Mutating a minibinder against a dihydro-orotase-like protein

The target was a dihydro-orotase-like protein from Reichenbachiella.

Target sequence: MKRFALLSLTLILSAFYQTATAQEGWVQYSWPYYNLDFELPSDFEVTTNTSDALEATGEGIRFALYPYQDEQLEANDLAGFVVKMAETDLNLSEIDELELIEFEEMSGGFITGEKDGLMYIVLGLIDPNSDNNFYAFVAFEEDKADVIEDAIELFSSFSKSE

Starting minibinder sequence: DEFERDLEEMREELREILDALRRDEDFSEDEIREAIEELNDIYEELKRIISENGDRFTPRELRRIRLAFRLYIKVMFKFQFELFLMRRRKRRR

Folding the sequences together gives this model.
Amino acid sequence: MKRFALLSLTLILSAFYQTATAQEGWVQYSWPYYNLDFELPSDFEVTTNTSDALEATGEGIRFALYPYQDEQLEANDLAGFVVKMAETDLNLSEIDELELIEFEEMSGGFITGEKDGLMYIVLGLIDPNSDNNFYAFVAFEEDKADVIEDAIELFSSFSKSE
Amino acid sequence: DEFERDLEEMREELREILDALRRDEDFSEDEIREAIEELNDIYEELKRIISENGDRFTPRELRRIRLAFRLYIKVMFKFQFELFLMRRRKRRR
């Protein structure tokens, strides 16, 4: 192994220096319909913000966030939920295994997939203390690994409002 | 041939990192640094493969490359989420 990890090291160290405040070039958002807070890069343009969807675009990346309240979900429903949304609502192919991500007060998990030459990362969020569950995605071209930092930061910013 | 072997070696390295992340273990600073170096080497190799042969790949070969990129992205996402969570746990105790 070599000493050529400078760019990747910067990406990893950014995750270590994440604070409770918004980073420079990021804007705090609150989705008031569901008491869900998150952050977007300041150069993202929000194109839809309704009780049915929040959608935004940035350079080389698309973001979407959707509520799910059709049924009560528990943490062990997460894999079935994310895969179902990816297959039926997003029509993704080549879906892989769920990876668990433990948020402070929500159960999270993500899969990857593809559609129309784009890579998708689909995150599901189950809130055991409310009827509100969510699924979100980012979509980008597969050779745009530098957008991954923004996607991780975005997905990591989800939290419940007070 | 050599192209196929190189891709399979990269996929095996990525799966090994992913398996380590799935074991829910705290990583030492040395383990984090080693993983970063490996992930960067894999990324640079994937970029090189595409740039040197981009328009010469068959559709099947392009699919194999695309799957390797997806695995890389998945491992990178999982890795960075785990680092983020480690940081928060240490701050909150």

All structures were modeled, and the effects on binding are estimates from those models that have not been tested by experiment.

For the R63H/L67F variant, predicted affinity stayed level with that of the template, the best design so far and at this point the starting sequence. Binder R63, in the third helix, had formed a salt bridge with target E94, which L67 only grazed. Neither replacement kept a steady contact, and the pose shifted. The salt bridge appeared dispensable in this setting, and the template was retained.

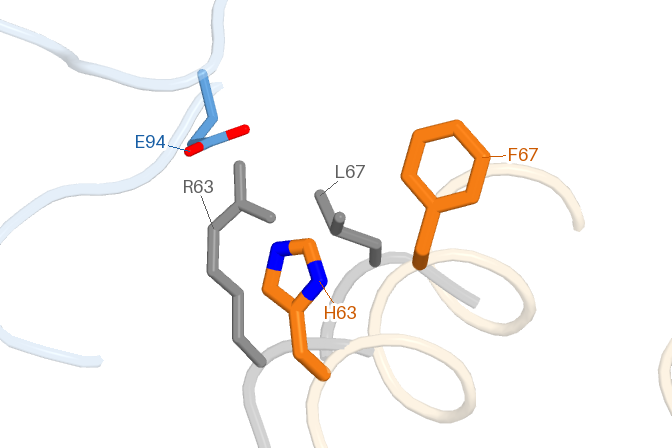
R63H and L67F near target E94, with old side chains in gray, new ones in orange and target residues in blue. Throughout, dashed lines are the polar contacts of just the one model drawn; the description keeps to bonds found in a majority of the models.

Engineered into the template, the F81Q mutation preserved predicted binding. Binder F81, farther along the third helix, had rested against target I101 and S156. In a shifted pose, glutamine kept the I101 contact, lost S156 and hydrogen-bonded to the backbone of target E102. The new bond may have offset the loss of the ring. The mutation was not kept.

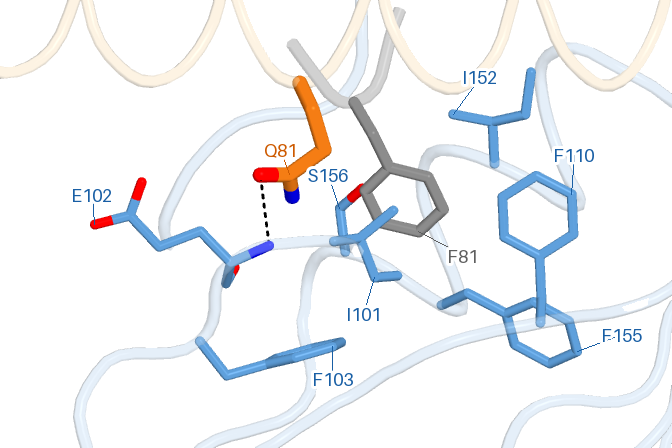
F81Q among target I101, E102, F103 and S156.

Once R70L and M76Y were introduced, the modeled interaction weakened greatly. Binder R70 had hydrogen-bonded to the backbones of target E94 and T112 and to the T112 side chain. Leucine still lay against target T112, G113, E114 and M119, but its hydrocarbon side chain could make none of those bonds. Binder Y76 gained contact with target I148 and a hydrogen bond to E149, and the pose moved. The lost arginine bonds were the likelier cause, although the two mutations were not separated. Both were discarded.

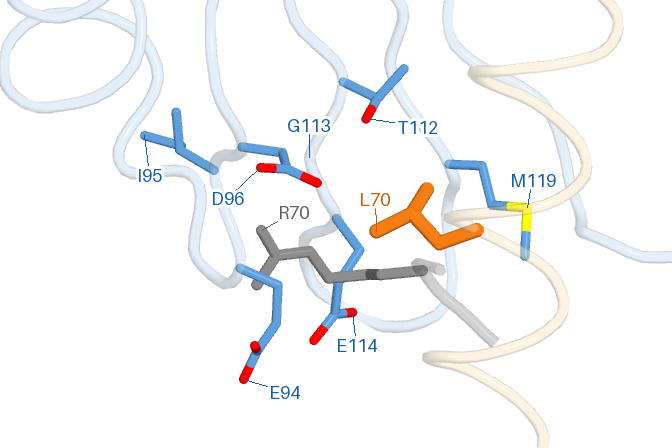
R70L beside target E94, T112, G113, E114 and M119.

In the I36E/F69L variant, interaction with the target was predicted to be essentially unaffected. Binder position 36, in the second helix, made no steady target contact with either side chain. In the third helix, leucine gave up the contact that F69 had made with target M119, and the pose shifted. The ring thus seemed to contribute little. The template remained unchanged.

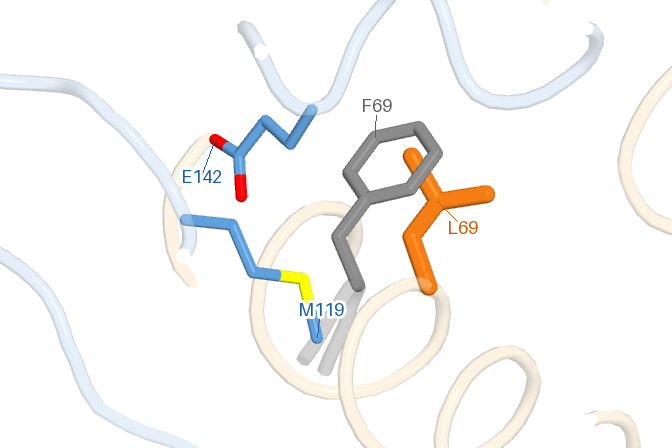
F69L near target M119 and E142.

Under F81W, predicted affinity went up. Tryptophan retained the contacts with target I101 and S156, reached F103, I152 and F155 as well, and hydrogen-bonded to the E102 backbone. The pose adjusted, bringing binder Y43 and K47 to target K144 and D143 while separating binder R66 from target E114 and E142. Glutamine had made a similar backbone bond without benefit, so the advantage of the indole probably lay in combining that bond with broad hydrophobic coverage. This variant became the template.

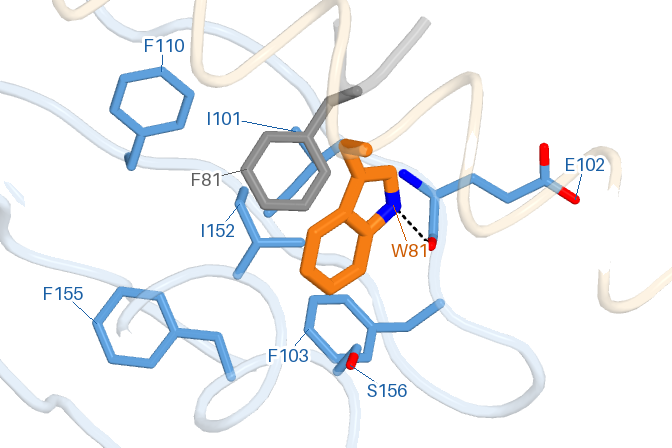
F81W among target I101, E102, F103, I152, F155 and S156.

For the R15E/K78L variant, predicted affinity rose relative to the new template. Binder position 15, in the first helix, had no steady target contact before or after. Binder K78 had lain against target E99 and F110, with a salt bridge to E99 and a hydrogen bond to the L100 backbone. Leucine gave up both polar interactions but stayed against E99 and F110. A nonpolar side chain may have suited the neighboring aromatic ring better, since burying lysine means stripping water from its charge. The share due to R15E was unknown, and both mutations were carried forward.

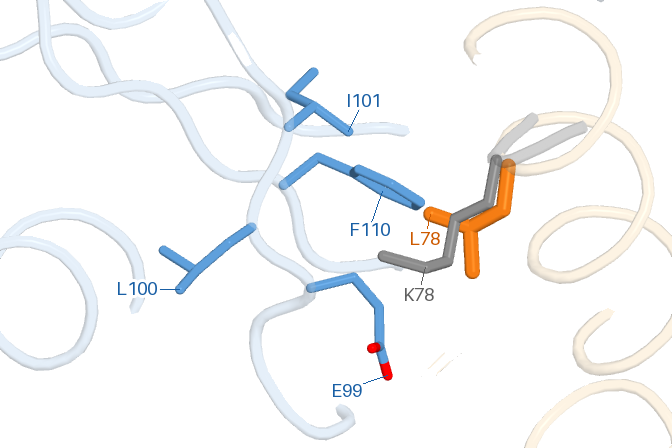
K78L beside target E99, L100, I101 and F110.

Engineered together into the template, R22N and R66H loosened predicted binding. Binder R22, in the first helix, had formed salt bridges with target E97 and E99, whereas asparagine scarcely reached E99. In this template, binder R66 paired with target E114 and E142 and leaned on M119, whereas histidine offered only a hydrogen bond to E142. Both mutations withdrew positive charge from an acidic surface, and either could have been responsible. Neither was adopted.

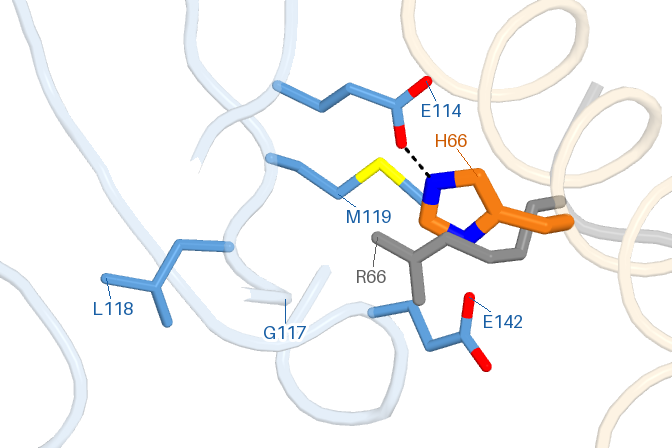
R66H near target E114, M119 and E142.

Once I73D was introduced, the predicted interaction weakened sharply. Binder I73, in the middle of the interface helix, had occupied a hydrophobic patch formed by target M119, I121, F140 and I148. Aspartate reached only F140 and I148, the pose shifted, and binder R88 lost a salt bridge with target E102. Placing a carboxylate among nonpolar residues, on a target already rich in negative charge, was probably costly. Isoleucine was retained.

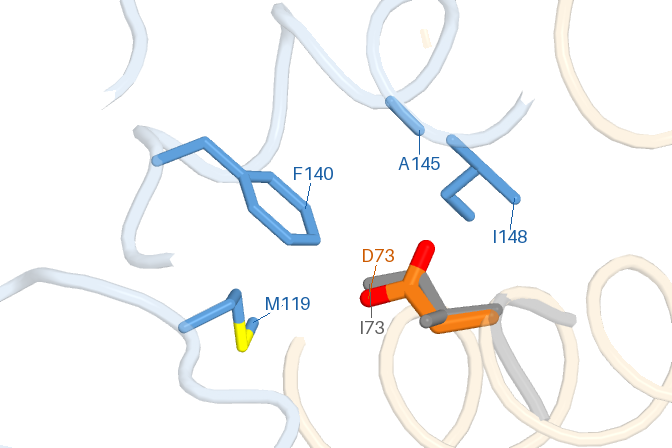
I73D among target M119, F140, A145 and I148, with the old binder superimposed on the new pose.

In the R66Q/R70Y variant, binding was predicted to be strongly disfavored. Binder Q66 replaced the salt bridges of arginine with a hydrogen bond to target E142. Binder R70 had by now added salt bridges with target D96 and E114 to its hydrogen bonds with E94 and T112. Tyrosine lost this whole polar network, merely lying against E94, E114 and M119. Bulk evidently did not substitute for charge and hydrogen bonding, though the loss could not be divided between the positions. The template stood.

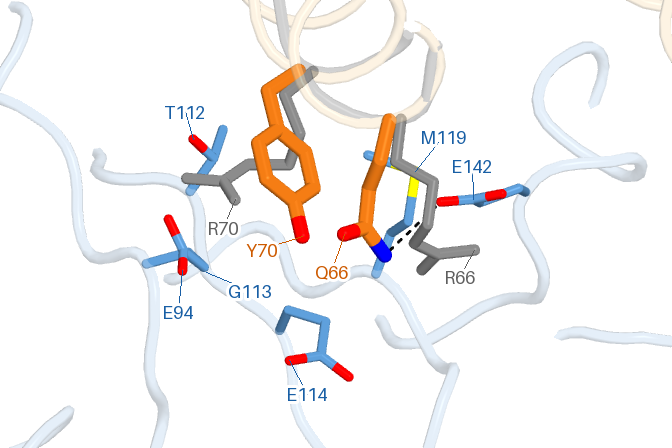
R70Y and R66Q near target E94, T112, E114, M119 and E142, with the old binder superimposed on the new pose.

Under R66P, predicted affinity went down. Proline only brushed target E114 and M119, and the salt bridges with E114 and E142 disappeared. Made alone, this mutation showed that binder position 66 mattered in its own right. However, proline also lacks the backbone NH that sustains a helix, so strain may have added to the effect of the lost charge. It was not carried forward.

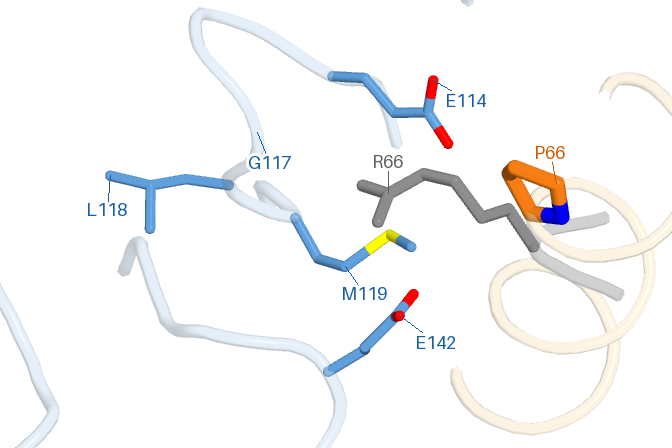
R66P near target E114, M119 and E142.

For the R63K/I73Y variant, predicted affinity stayed about level. Binder K63 maintained the salt bridge with target E94. Binder Y73 left target M119 and I121 but kept F140 and I148, extending to the backbones of E142, K144 and A145, with which it formed hydrogen bonds. Meanwhile, binder R70 lost its bond to the target T112 backbone. Unlike aspartate, tyrosine supplied a large uncharged surface, and its gains and losses seemed to balance. The template was kept.

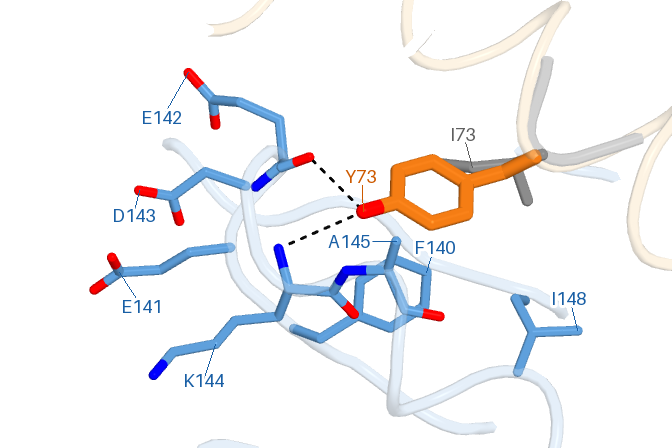
I73Y among target F140, E142, K144, A145 and I148.

Engineered into the template, the R66N mutation loosened predicted binding. Asparagine hydrogen-bonded to target E114 but lost E142 and M119, and binder R70 also gave up some contact with E114. Since a substitution less disruptive than proline was also unfavorable, the length and charge of arginine probably mattered here. Binder R66 remained in place.

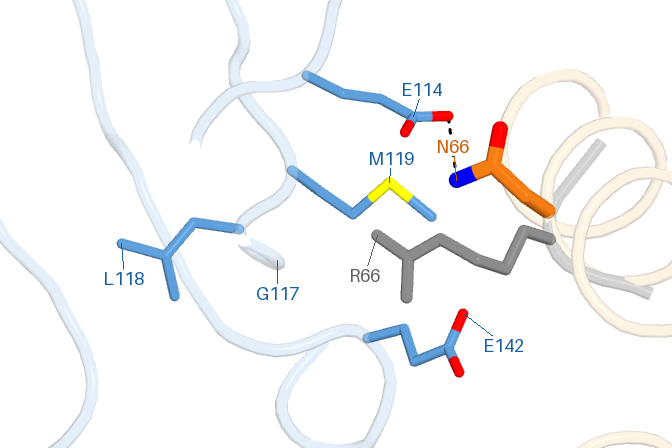
R66N near target E114, M119 and E142.

Once R70H and F77Y were introduced, the modeled interaction weakened markedly. Binder H70 touched much the same surface as arginine and hydrogen-bonded to target T112 and E114, but lost the backbone bonds and the salt bridges. Binder Y77 kept the contacts of phenylalanine with target I101, F110, I121, I152 and F155, lost I148, and brought a hydroxyl into this nonpolar pocket. Nearby, binder W81 lost its hold on target I152 and the E102 backbone. Either mutation could have contributed, and both were set aside.

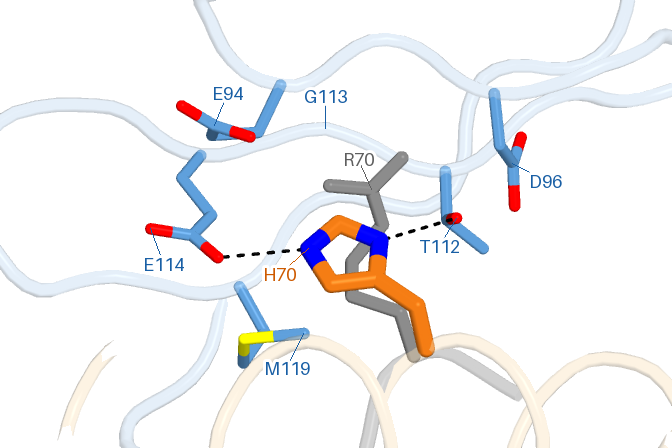
R70H beside target E94, D96, T112 and E114, with the old binder superimposed on the new pose.

In the R22H/F69V variant, interaction with the target was predicted to be favored. Binder H22 exchanged the salt bridges with target E97 and E99 for a hydrogen bond and close contact with E99. Binder F69 had touched only target E142 in this template, whereas the smaller valine met both E142 and M119. Binder Y43, in the second helix, also gained contact with target D143 and the K144 backbone. A closer fit may have helped, but the contacts did not clearly explain the gain or assign it to one mutation. The pair entered the template.

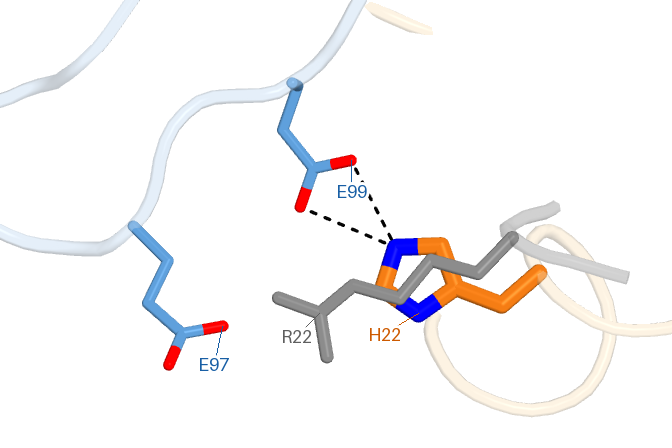
R22H near target E97 and E99.

Under H22F and I50L, predicted affinity held steady. Binder F22 lost the hydrogen bond to target E99 and hardly met that residue, while position 50, in the second helix, only skimmed target E142 with either side chain. Elsewhere, binder R70 lost its salt bridge with target D96, and K74 its bond to the target E97 backbone. The bond from H22 therefore seemed inessential, and the template was not replaced.

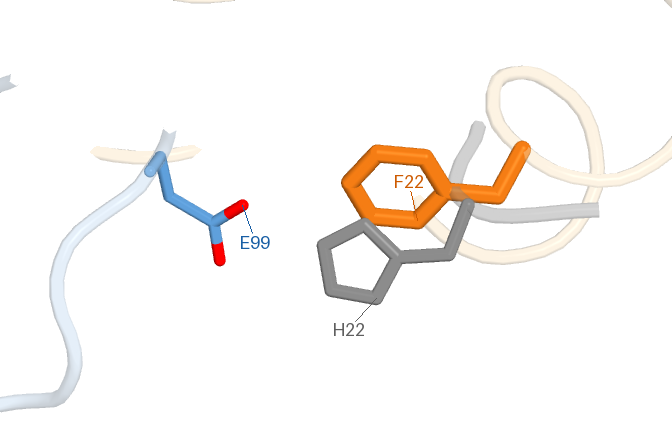
H22F near target E99.

The best design overall was thus the R22H/F69V variant, which also carried F81W, R15E and K78L. Its interface was modeled with confidence, and it was predicted to bind far better than the starting design.

Final minibinder sequence: DEFERDLEEMREELEEILDALHRDEDFSEDEIREAIEELNDIYEELKRIISENGDRFTPRELRRIRLAVRLYIKVMFLFQWELFLMRRRKRRR

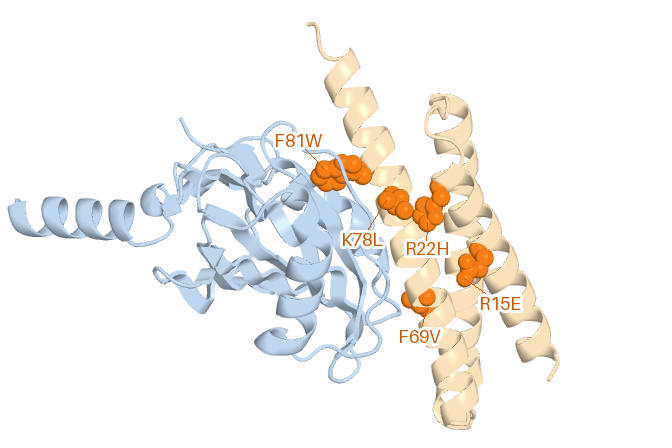
The final complex, with the target in pale blue, the binder in pale orange and side chains that differ from the start as orange spheres.

Taken together, the predictions favored a helix presenting hydrophobic side chains to the target's nonpolar patches and positive charges to the acidic residues alongside. Binder I73 covered target M119, I121, F140 and I148, and F77 lay against I101, F110, I121, I152 and F155. Tryptophan was the preferred residue at binder position 81, joining nonpolar contact with a hydrogen bond to the target E102 backbone. Leucine at 78 and valine at 69 were compatible with the best models, though neither was tested alone.

On the polar side, the models favored arginine at binder position 66, facing target E114 and E142, and at 70, bonding to E94, D96, T112 and E114. Every variant lacking R70 fared far worse, although each carried a second mutation. Binder K74, paired with target D96 and E99, was never varied, while positions 22 and 63 tolerated the loss of their salt bridges. The changes to avoid, according to these predictions, were a negative charge at 73, proline or short neutral residues at 66, and replacement of R70, with a hydroxyl at 77 also suspect.